The target was nitrite reductase from Planctomycetia, possibly a single domain of it: MSDFQSVAKAGDIPEGQGRCFPVNGTMVGVFQHQGEYFAINDFCPHMGASLSEGPVADDGSVMCPWHAWCFSIKDGKWLDNSNSGIKTPTYEVRLEGEQIQVCVPPPDTPAQSEDSGDDSSDEGATEVSDES

The starting antibody Fv, with its heavy and light chains each numbered sequentially, was: VH: EVQLQQSGPELVQPGASVKISCKTSGYNIASGLIHWVKQSHGKSLEWIGGIRAKFGYISYKQSFKDKATLTVDKSSSTAYMELNSLTSEDSAVYYCATGDLLYWGQGTLVTVSA VL: DILLTQSPAILSVSPGERVSFSCRASQSVRNFLHWFQQRINGSPRLLIEYATTRLSGIPSRFSGSGSGTDFTLTINSVESEDIADYYCQQSYYTPLTFGSGTKLEIK

In silico complex, binder last:
Amino acid sequence: MSDFQSVAKAGDIPEGQGRCFPVNGTMVGVFQHQGEYFAINDFCPHMGASLSEGPVADDGSVMCPWHAWCFSIKDGKWLDNSNSGIKTPTYEVRLEGEQIQVCVPPPDTPAQSEDSGDDSSDEGATEVSDES
Amino acid sequence: EVQLQQSGPELVQPGASVKISCKTSGYNIASGLIHWVKQSHGKSLEWIGGIRAKFGYISYKQSFKDKATLTVDKSSSTAYMELNSLTSEDSAVYYCATGDLLYWGQGTLVTVSA
Amino acid sequence: DILLTQSPAILSVSPGERVSFSCRASQSVRNFLHWFQQRINGSPRLLIEYATTRLSGIPSRFSGSGSGTDFTLTINSVESEDIADYYCQQSYYTPLTFGSGTKLEIK
Repeated sequence: MSDFQSVAKAGDIPEGQGRCFPVNGTMVGVFQHQGEYFAINDFCPHMGASLSEGPVADDGSVMCPWHAWCFSIKDGKWLDNSNSGIKTPTYEVRLEGEQIQVCVPPPDTPAQSEDSGDDSSDEGATEVSDES
Repeated sequence: EVQLQQSGPELVQPGASVKISCKTSGYNIASGLIHWVKQSHGKSLEWIGGIRAKFGYISYKQSFKDKATLTVDKSSSTAYMELNSLTSEDSAVYYCATGDLLYWGQGTLVTVSA
Repeated sequence: DILLTQSPAILSVSPGERVSFSCRASQSVRNFLHWFQQRINGSPRLLIEYATTRLSGIPSRFSGSGSGTDFTLTINSVESEDIADYYCQQSYYTPLTFGSGTKLEIK
């Protein structure tokens, strides 16, 4: 079981809004919608704009502020083309007492075999979500 | 099934304005992104701008910022593009399309008589 | 703005030949490069999205390859219904931009 990490207190994230927190080496957007909390990778899979800085609609969608891509904060799916398989990662979030806590696995460190796809810095967004 | 039906061809005088409609069915225009694209005769496609009414989002290519105005009427499921101060350079076919560019209208020919 | 340069402007081939369309971006667009077909008097039709993904209903003779700045659309065995203009389009940067197009003619 990965550790939950406190990021904020209940109420620090207003209804219908998101805030960005570093958790375990990942930037996580945490949103409150209809009294519930949701956590997604804050990094828009298109070009890495901050999703928590984008507007959130009543249906639980968030729009990327740079290119208007629209994602569900609940399951991270890209809503403009549901058949694409493009999504942003989601994380478990809970309210423990007054603490909003998020569980984020550590980013891949050098997996012996599949690592680093690293080509780098621009790889992650496109590889992961880019399907057909 | 998603369909986009555009208004018919327009023949207009220089200096006039024209408003092209794009009626959607099977697509939630209140929440979905609509793109507009220009194609001059014998030339490539040029993105004009996009609108997503849910967020009050409107984006224009810089060259169209003073030429085009995008709106949505949610009650009729219709997107509109108005082109102002028309010149012969505005003579083209204009398309609307869904945000993923998968579904396109049939195009609206605008001819500006010189 | 990202310039997409397509070459050649016209491809003229016999039925059954393999043909390739080239698209080069002025800077990397990763795999956010898409291919469209436009028949005479028709609207653009999306064939390939994200460089390599063929849309449902597109014949298997169409394929796409490439990433970064250099992209190719290939038709393995050209058919007469493939007479059309072909455009690449990038969605990595705003404004969205299209290539200049390649016209396919069948001899």

All structures and binding changes described here came from computation, and none was observed experimentally.

The first design paired light Y93F with light T94Y, and the computed result was tighter binding. The starting antibody had no reliable binding mode, but this one settled into place, with two CDR-L3 rings against the target: F93 grazed M47 and Y94 rested on H67. The added aromatic surface at 94 may have helped seat the loop, although neither change was tried alone. This became the current lead.

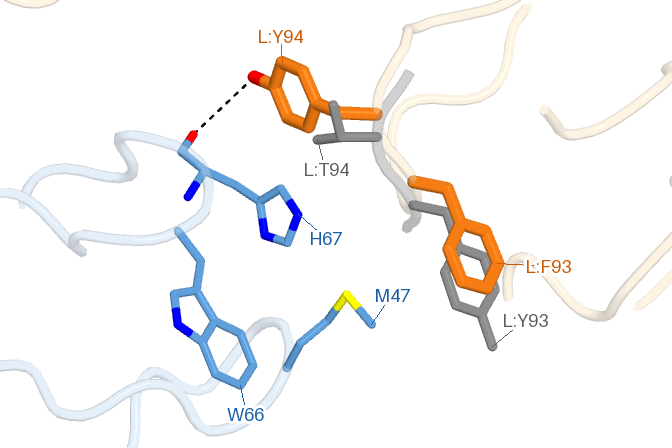
Light Y93F and T94Y near target M47, W66 and H67, with old side chains in gray, new ones in orange and target residues in blue. The close-ups each come from a single predicted structure, whose polar contacts are dashed; the text follows the consensus of the predictions, so the two can differ.

With light N31D, the predicted interaction was essentially undisturbed. Neither the amide nor the acid at this CDR-L1 position made a lasting contact with the target, which probably explains the indifference. The change was not kept.

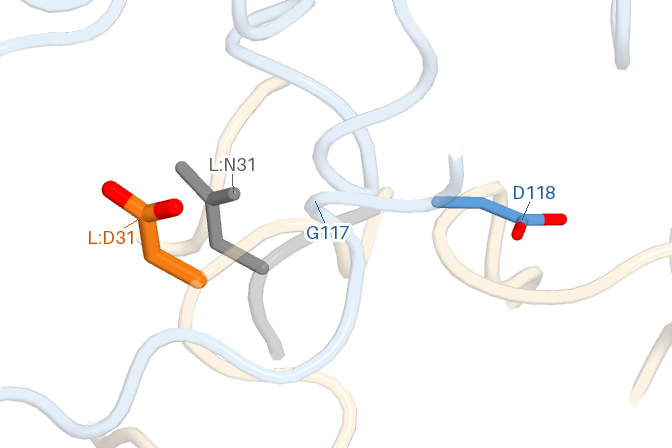
Light N31D with target G117 and D118.

Heavy F55G, light F32G and light E49H together were thought to leave the antibody far less able to bind, and no dependable pose remained. In the current lead, heavy F55 in CDR-H2 lay across target P55, V56, A57, M63 and C70. Light F32 in CDR-L1 leaned on target H46 and W69, while the framework residue light E49 hydrogen-bonded to target N81. Replacing both rings with glycine presumably emptied well-filled spaces, but the blame could not be divided among the three changes.

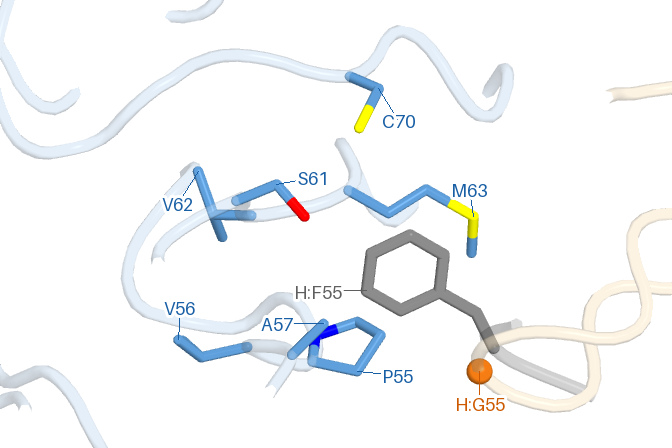
Heavy F55G, overlaid on the earlier design's pose, with target P55, V56, A57, M63 and C70.

Combining heavy A30T, heavy L102K and light L96P appeared to improve predicted binding. In CDR-H3, heavy L102 had made no stable contact, whereas the longer, polar lysine donated a hydrogen bond to target N81. Heavy 30 in CDR-H1 and light 96 in CDR-L3 had no regular target partner before or after. The antibody also shifted, and the backbone of light S91 gained a hydrogen bond to target H46. The lysine offered the most direct explanation, though the proline could have reshaped its loop. All three changes entered the current lead.

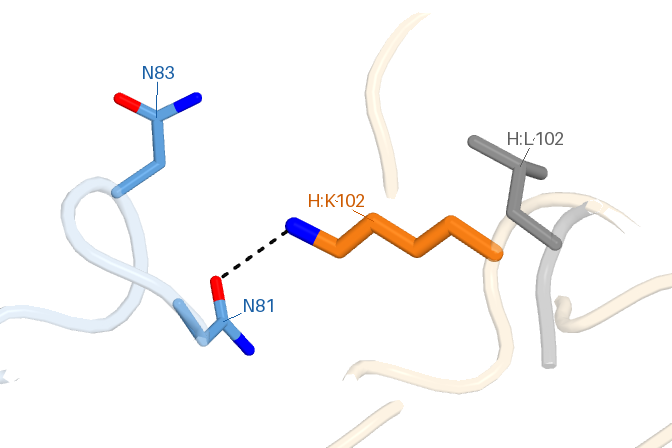
Heavy L102K with target N81 and N83.

For light Y92N with light F93S, the computation gave much weaker binding. Light Y92 had covered target H46 and M47 and hydrogen-bonded to H46 through its backbone, with light F93 also against M47. With small polar residues in their place, the complex could no longer be modelled with confidence. A methionine side chain offers a largely nonpolar surface, which the rings probably suited better.

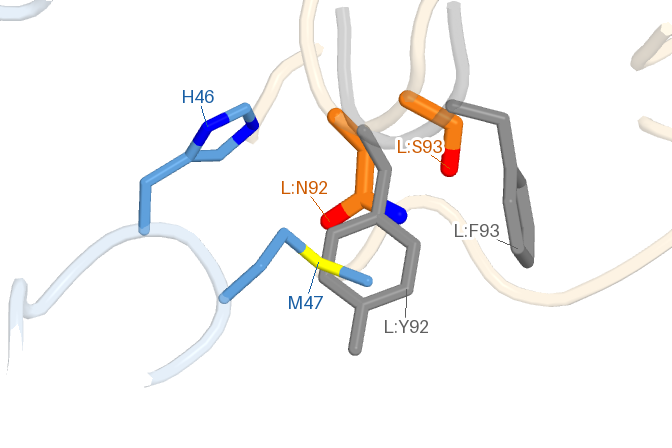
Light Y92N and F93S with target H46 and M47.

Heavy R52Y, light F32Y and light Y92M severely undermined the modelled interaction, again leaving no trustworthy pose. Heavy R52 in CDR-H2 had formed a salt bridge with target D80 and a hydrogen bond to the backbone of target A68, and tyrosine could not supply that charge. The light changes added a hydroxyl to the ring beside target H46 and W69 and removed the ring over H46 and M47. Any of these could have contributed.

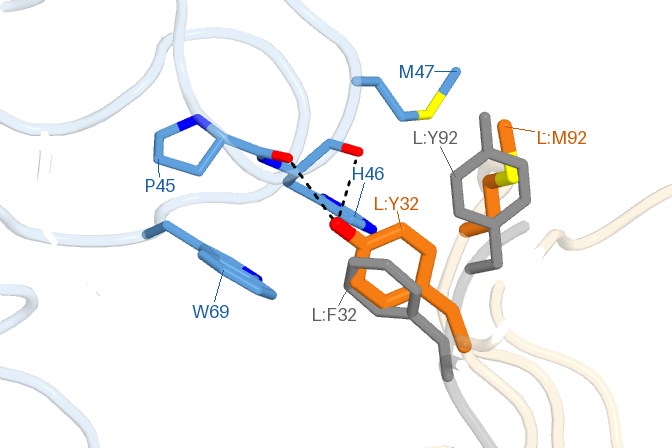
Light F32Y and Y92M with target P45, H46, M47 and W69.

The heavy Y27D variant was predicted to be far better able to bind. Neither residue at this CDR-H1 position held a steady contact with the target. Instead the pose moved, and heavy D100 in CDR-H3 came to lie against target W78 and hydrogen-bond to target N81. The effect thus looked indirect, perhaps passing through the shape of the heavy loops, but the contacts did not reveal how. This design became the current lead.

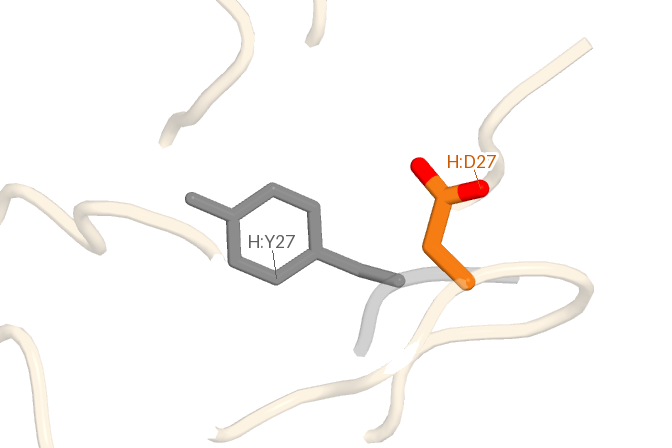
Heavy Y27D, with no target residue near enough to be drawn.

Heavy R52S appeared to impair computed binding badly. Besides reaching target D80 and the A68 backbone, the arginine in the current lead lay along target M63 and C70. Serine kept none of this. The antibody repositioned and brought heavy L33 against target A68, evidently a poor exchange. This single change suggested that the site needed arginine's reach, its charge, or both.

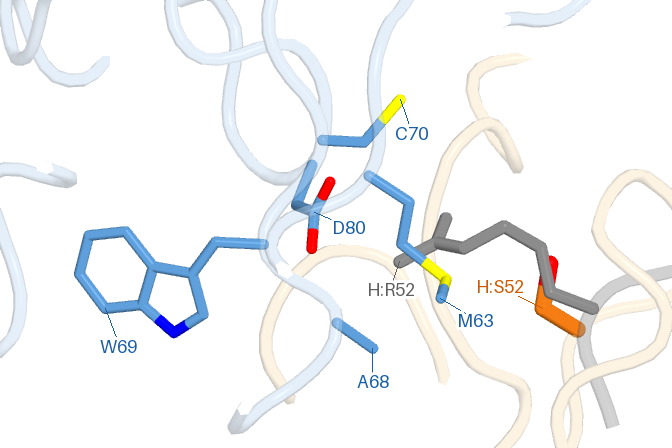
Heavy R52S with target M63, A68, C70 and D80.

Light Y50T gave weaker computed binding. The CDR-L2 tyrosine had rested on target W78 and I86, while the short threonine only brushed I86. As the pose adjusted, heavy D100 also lost its hydrogen bond and packing with target N81. The ring may therefore have both covered a hydrophobic patch and held the antibody where CDR-H3 could engage.

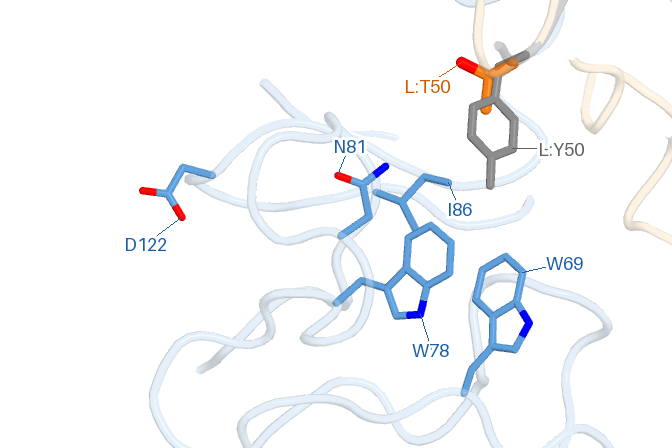
Light Y50T with target W78, N81 and I86.

Heavy K54D greatly undermined the predicted interaction. This CDR-H2 lysine had run past target A57 to form a salt bridge with D59 and a hydrogen bond with S61. Aspartate made no lasting contact, and across the interface light Y94 lost its packing on target H46. The side chain was probably too short, and its negative charge ill suited to the neighborhood of target D59.

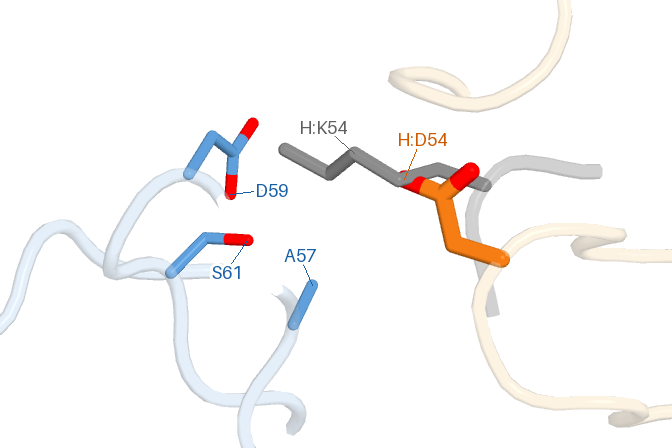
Heavy K54D with target A57, D59 and S61.

Heavy R52H with heavy K102R was thought to leave the antibody less able to bind. In a shifted pose, heavy H52 still touched target C70 but gave up M63, the A68 backbone and the D80 salt bridge. Heavy R102 preserved the hydrogen bond to target N81 and added packing there. The loss most likely came from position 52, since histidine is shorter than arginine and usually uncharged, although K102R was not tested separately.

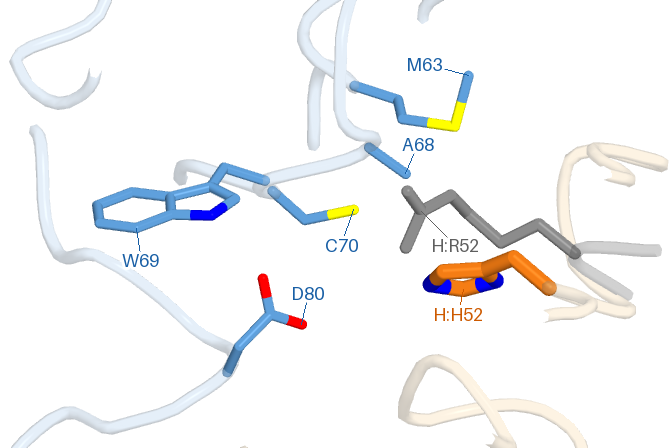
Heavy R52H with target M63, A68, C70 and D80.

Heavy Y57M, light F93M and light Y94N appeared to impair predicted binding severely, and no convincing complex emerged. Heavy Y57 in CDR-H2 had sat on target M63 and A68, light F93 on M47, and light Y94 on H46 and H67. Flexible or small polar side chains may have been poor substitutes for flat, rigid rings, but the individual costs were unresolved.

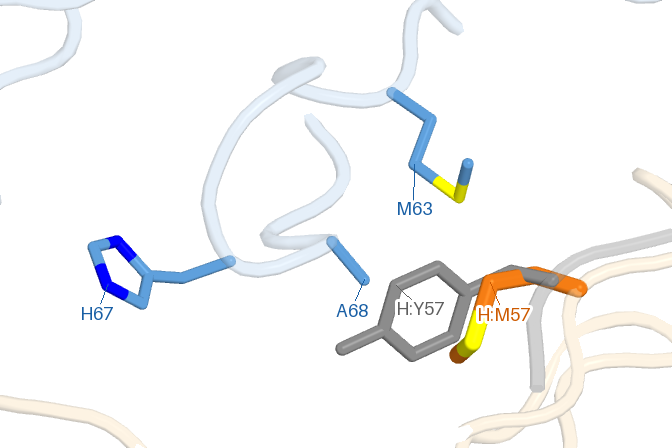
Heavy Y57M with target M63, H67 and A68.

For heavy Y57G alone, computed binding was also much weaker, with no reliable pose. This isolated the importance of the tyrosine over target M63 and A68. Glycine removed that packing surface and may also have loosened a loop carrying heavy R52, K54 and F55.

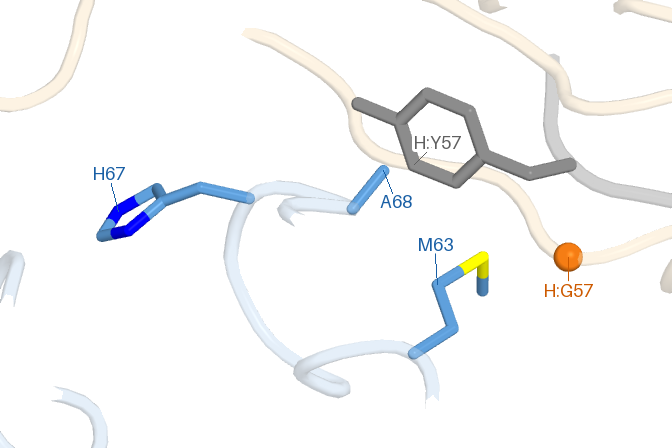
Heavy Y57G with target M63, H67 and A68.

With heavy F55Y and heavy K102N, the modelled interaction was heavily undermined and the pose became uncertain. Tyrosine brought a hydroxyl to the largely nonpolar patch of target P55, V56, A57, M63 and C70, where it may have lacked room or a partner. Asparagine may have been too short to reproduce the lysine's hydrogen bond to target N81. Either explanation, or both, could have applied.

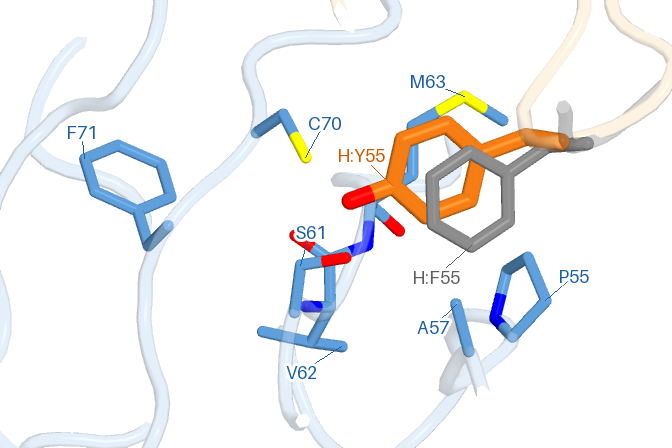
Heavy F55Y, overlaid on the earlier design's pose, with target P55, A57, M63 and C70.

The light Y50M variant was expected to be less able to bind. Methionine kept the packing on target I86 but not on W78. As with threonine, the pose shifted and heavy D100 let go of target N81. Hydrophobicity alone therefore seemed insufficient here, and the breadth of the tyrosine ring probably mattered.

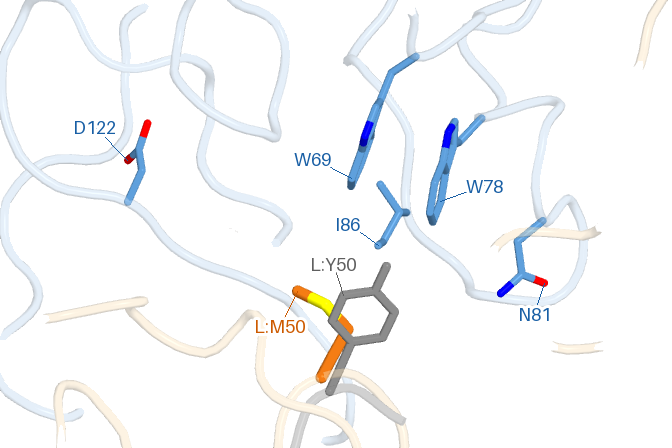
Light Y50M with target W78, N81 and I86.

Light F32W, R54E and S91N together appeared to impair predicted binding. Light W32 retained target H46 and W69 and extended to I86, and light Y94 gained a hydrogen bond to W69. Light N91 kept the backbone hydrogen bond to target H46, while light 54 in CDR-L2 had no steady contact in either form. However, heavy D100 and K102 both lost hold of target N81, which plausibly outweighed the gains. Which change caused that was unclear.

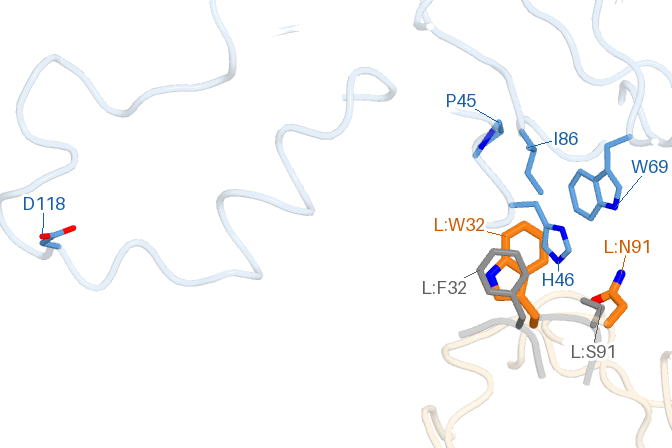
Light F32W and S91N with target H46, W69 and I86.

For light Y50G, S91K and Y92T, the computation gave weaker binding. Light G50 abandoned target W78 and I86. Light K91 kept its backbone hydrogen bond to target H46 and added packing on W69, while light T92 still touched M47 but lost both its packing and its backbone bond to H46. Light Y94 also left target H46, and heavy D100 lost N81, as it had with every replacement of light Y50. Removing the two tyrosines probably cost more than the lysine recovered.

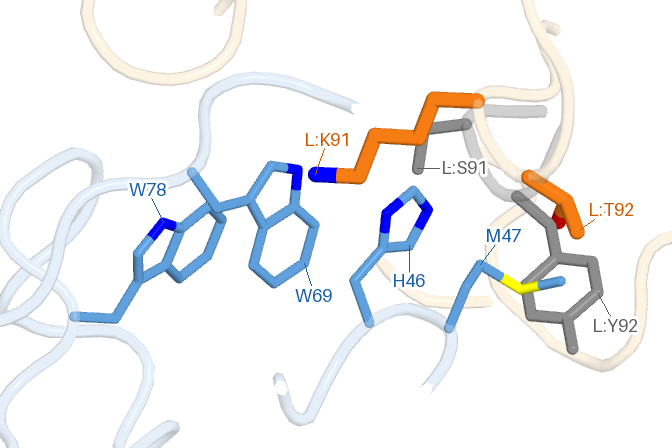
Light S91K and Y92T with target H46, M47, W69 and W78.

The best design overall was the one reached with heavy Y27D, which also carried heavy A30T and L102K and light Y93F, T94Y and L96P. It had a confidently modelled interface and was predicted to bind far better than the start: VH: EVQLQQSGPELVQPGASVKISCKTSGDNITSGLIHWVKQSHGKSLEWIGGIRAKFGYISYKQSFKDKATLTVDKSSSTAYMELNSLTSEDSAVYYCATGDLKYWGQGTLVTVSA VL: DILLTQSPAILSVSPGERVSFSCRASQSVRNFLHWFQQRINGSPRLLIEYATTRLSGIPSRFSGSGSGTDFTLTINSVESEDIADYYCQQSYFYPPTFGSGTKLEIK

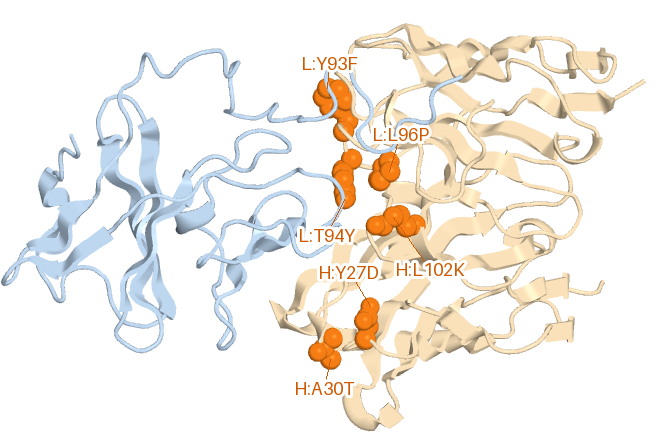
The final complex, with the target in pale blue, the antibody in pale orange and side chains that differ from the start as orange spheres.

Taken together, the predictions favored a CDR-H2 with long, positive side chains beside aromatic ones: heavy R52 for target D80 and the A68 backbone, heavy K54 for D59 and S61, and heavy F55 and Y57 over the nonpolar surface around M63. On the light chain they favored rings, with F32 against target H46 and W69, Y50 across W78 and I86, and Y92, F93 and Y94 along H46, M47 and H67. Light 91 bonded through its backbone, and did so with each side chain tried.

They also favored polar partners for target N81, supplied by heavy D100, heavy K102 and light E49, and an aspartate at heavy 27 that seemed to act indirectly. The changes to avoid were shortening or reversing the charge of the basic CDR-H2 residues, trading interface rings for small or flexible side chains, and adding contacts at the expense of those with target N81. Even an extra hydroxyl on heavy F55 or light F32 deserved caution, although each was tried only alongside other changes.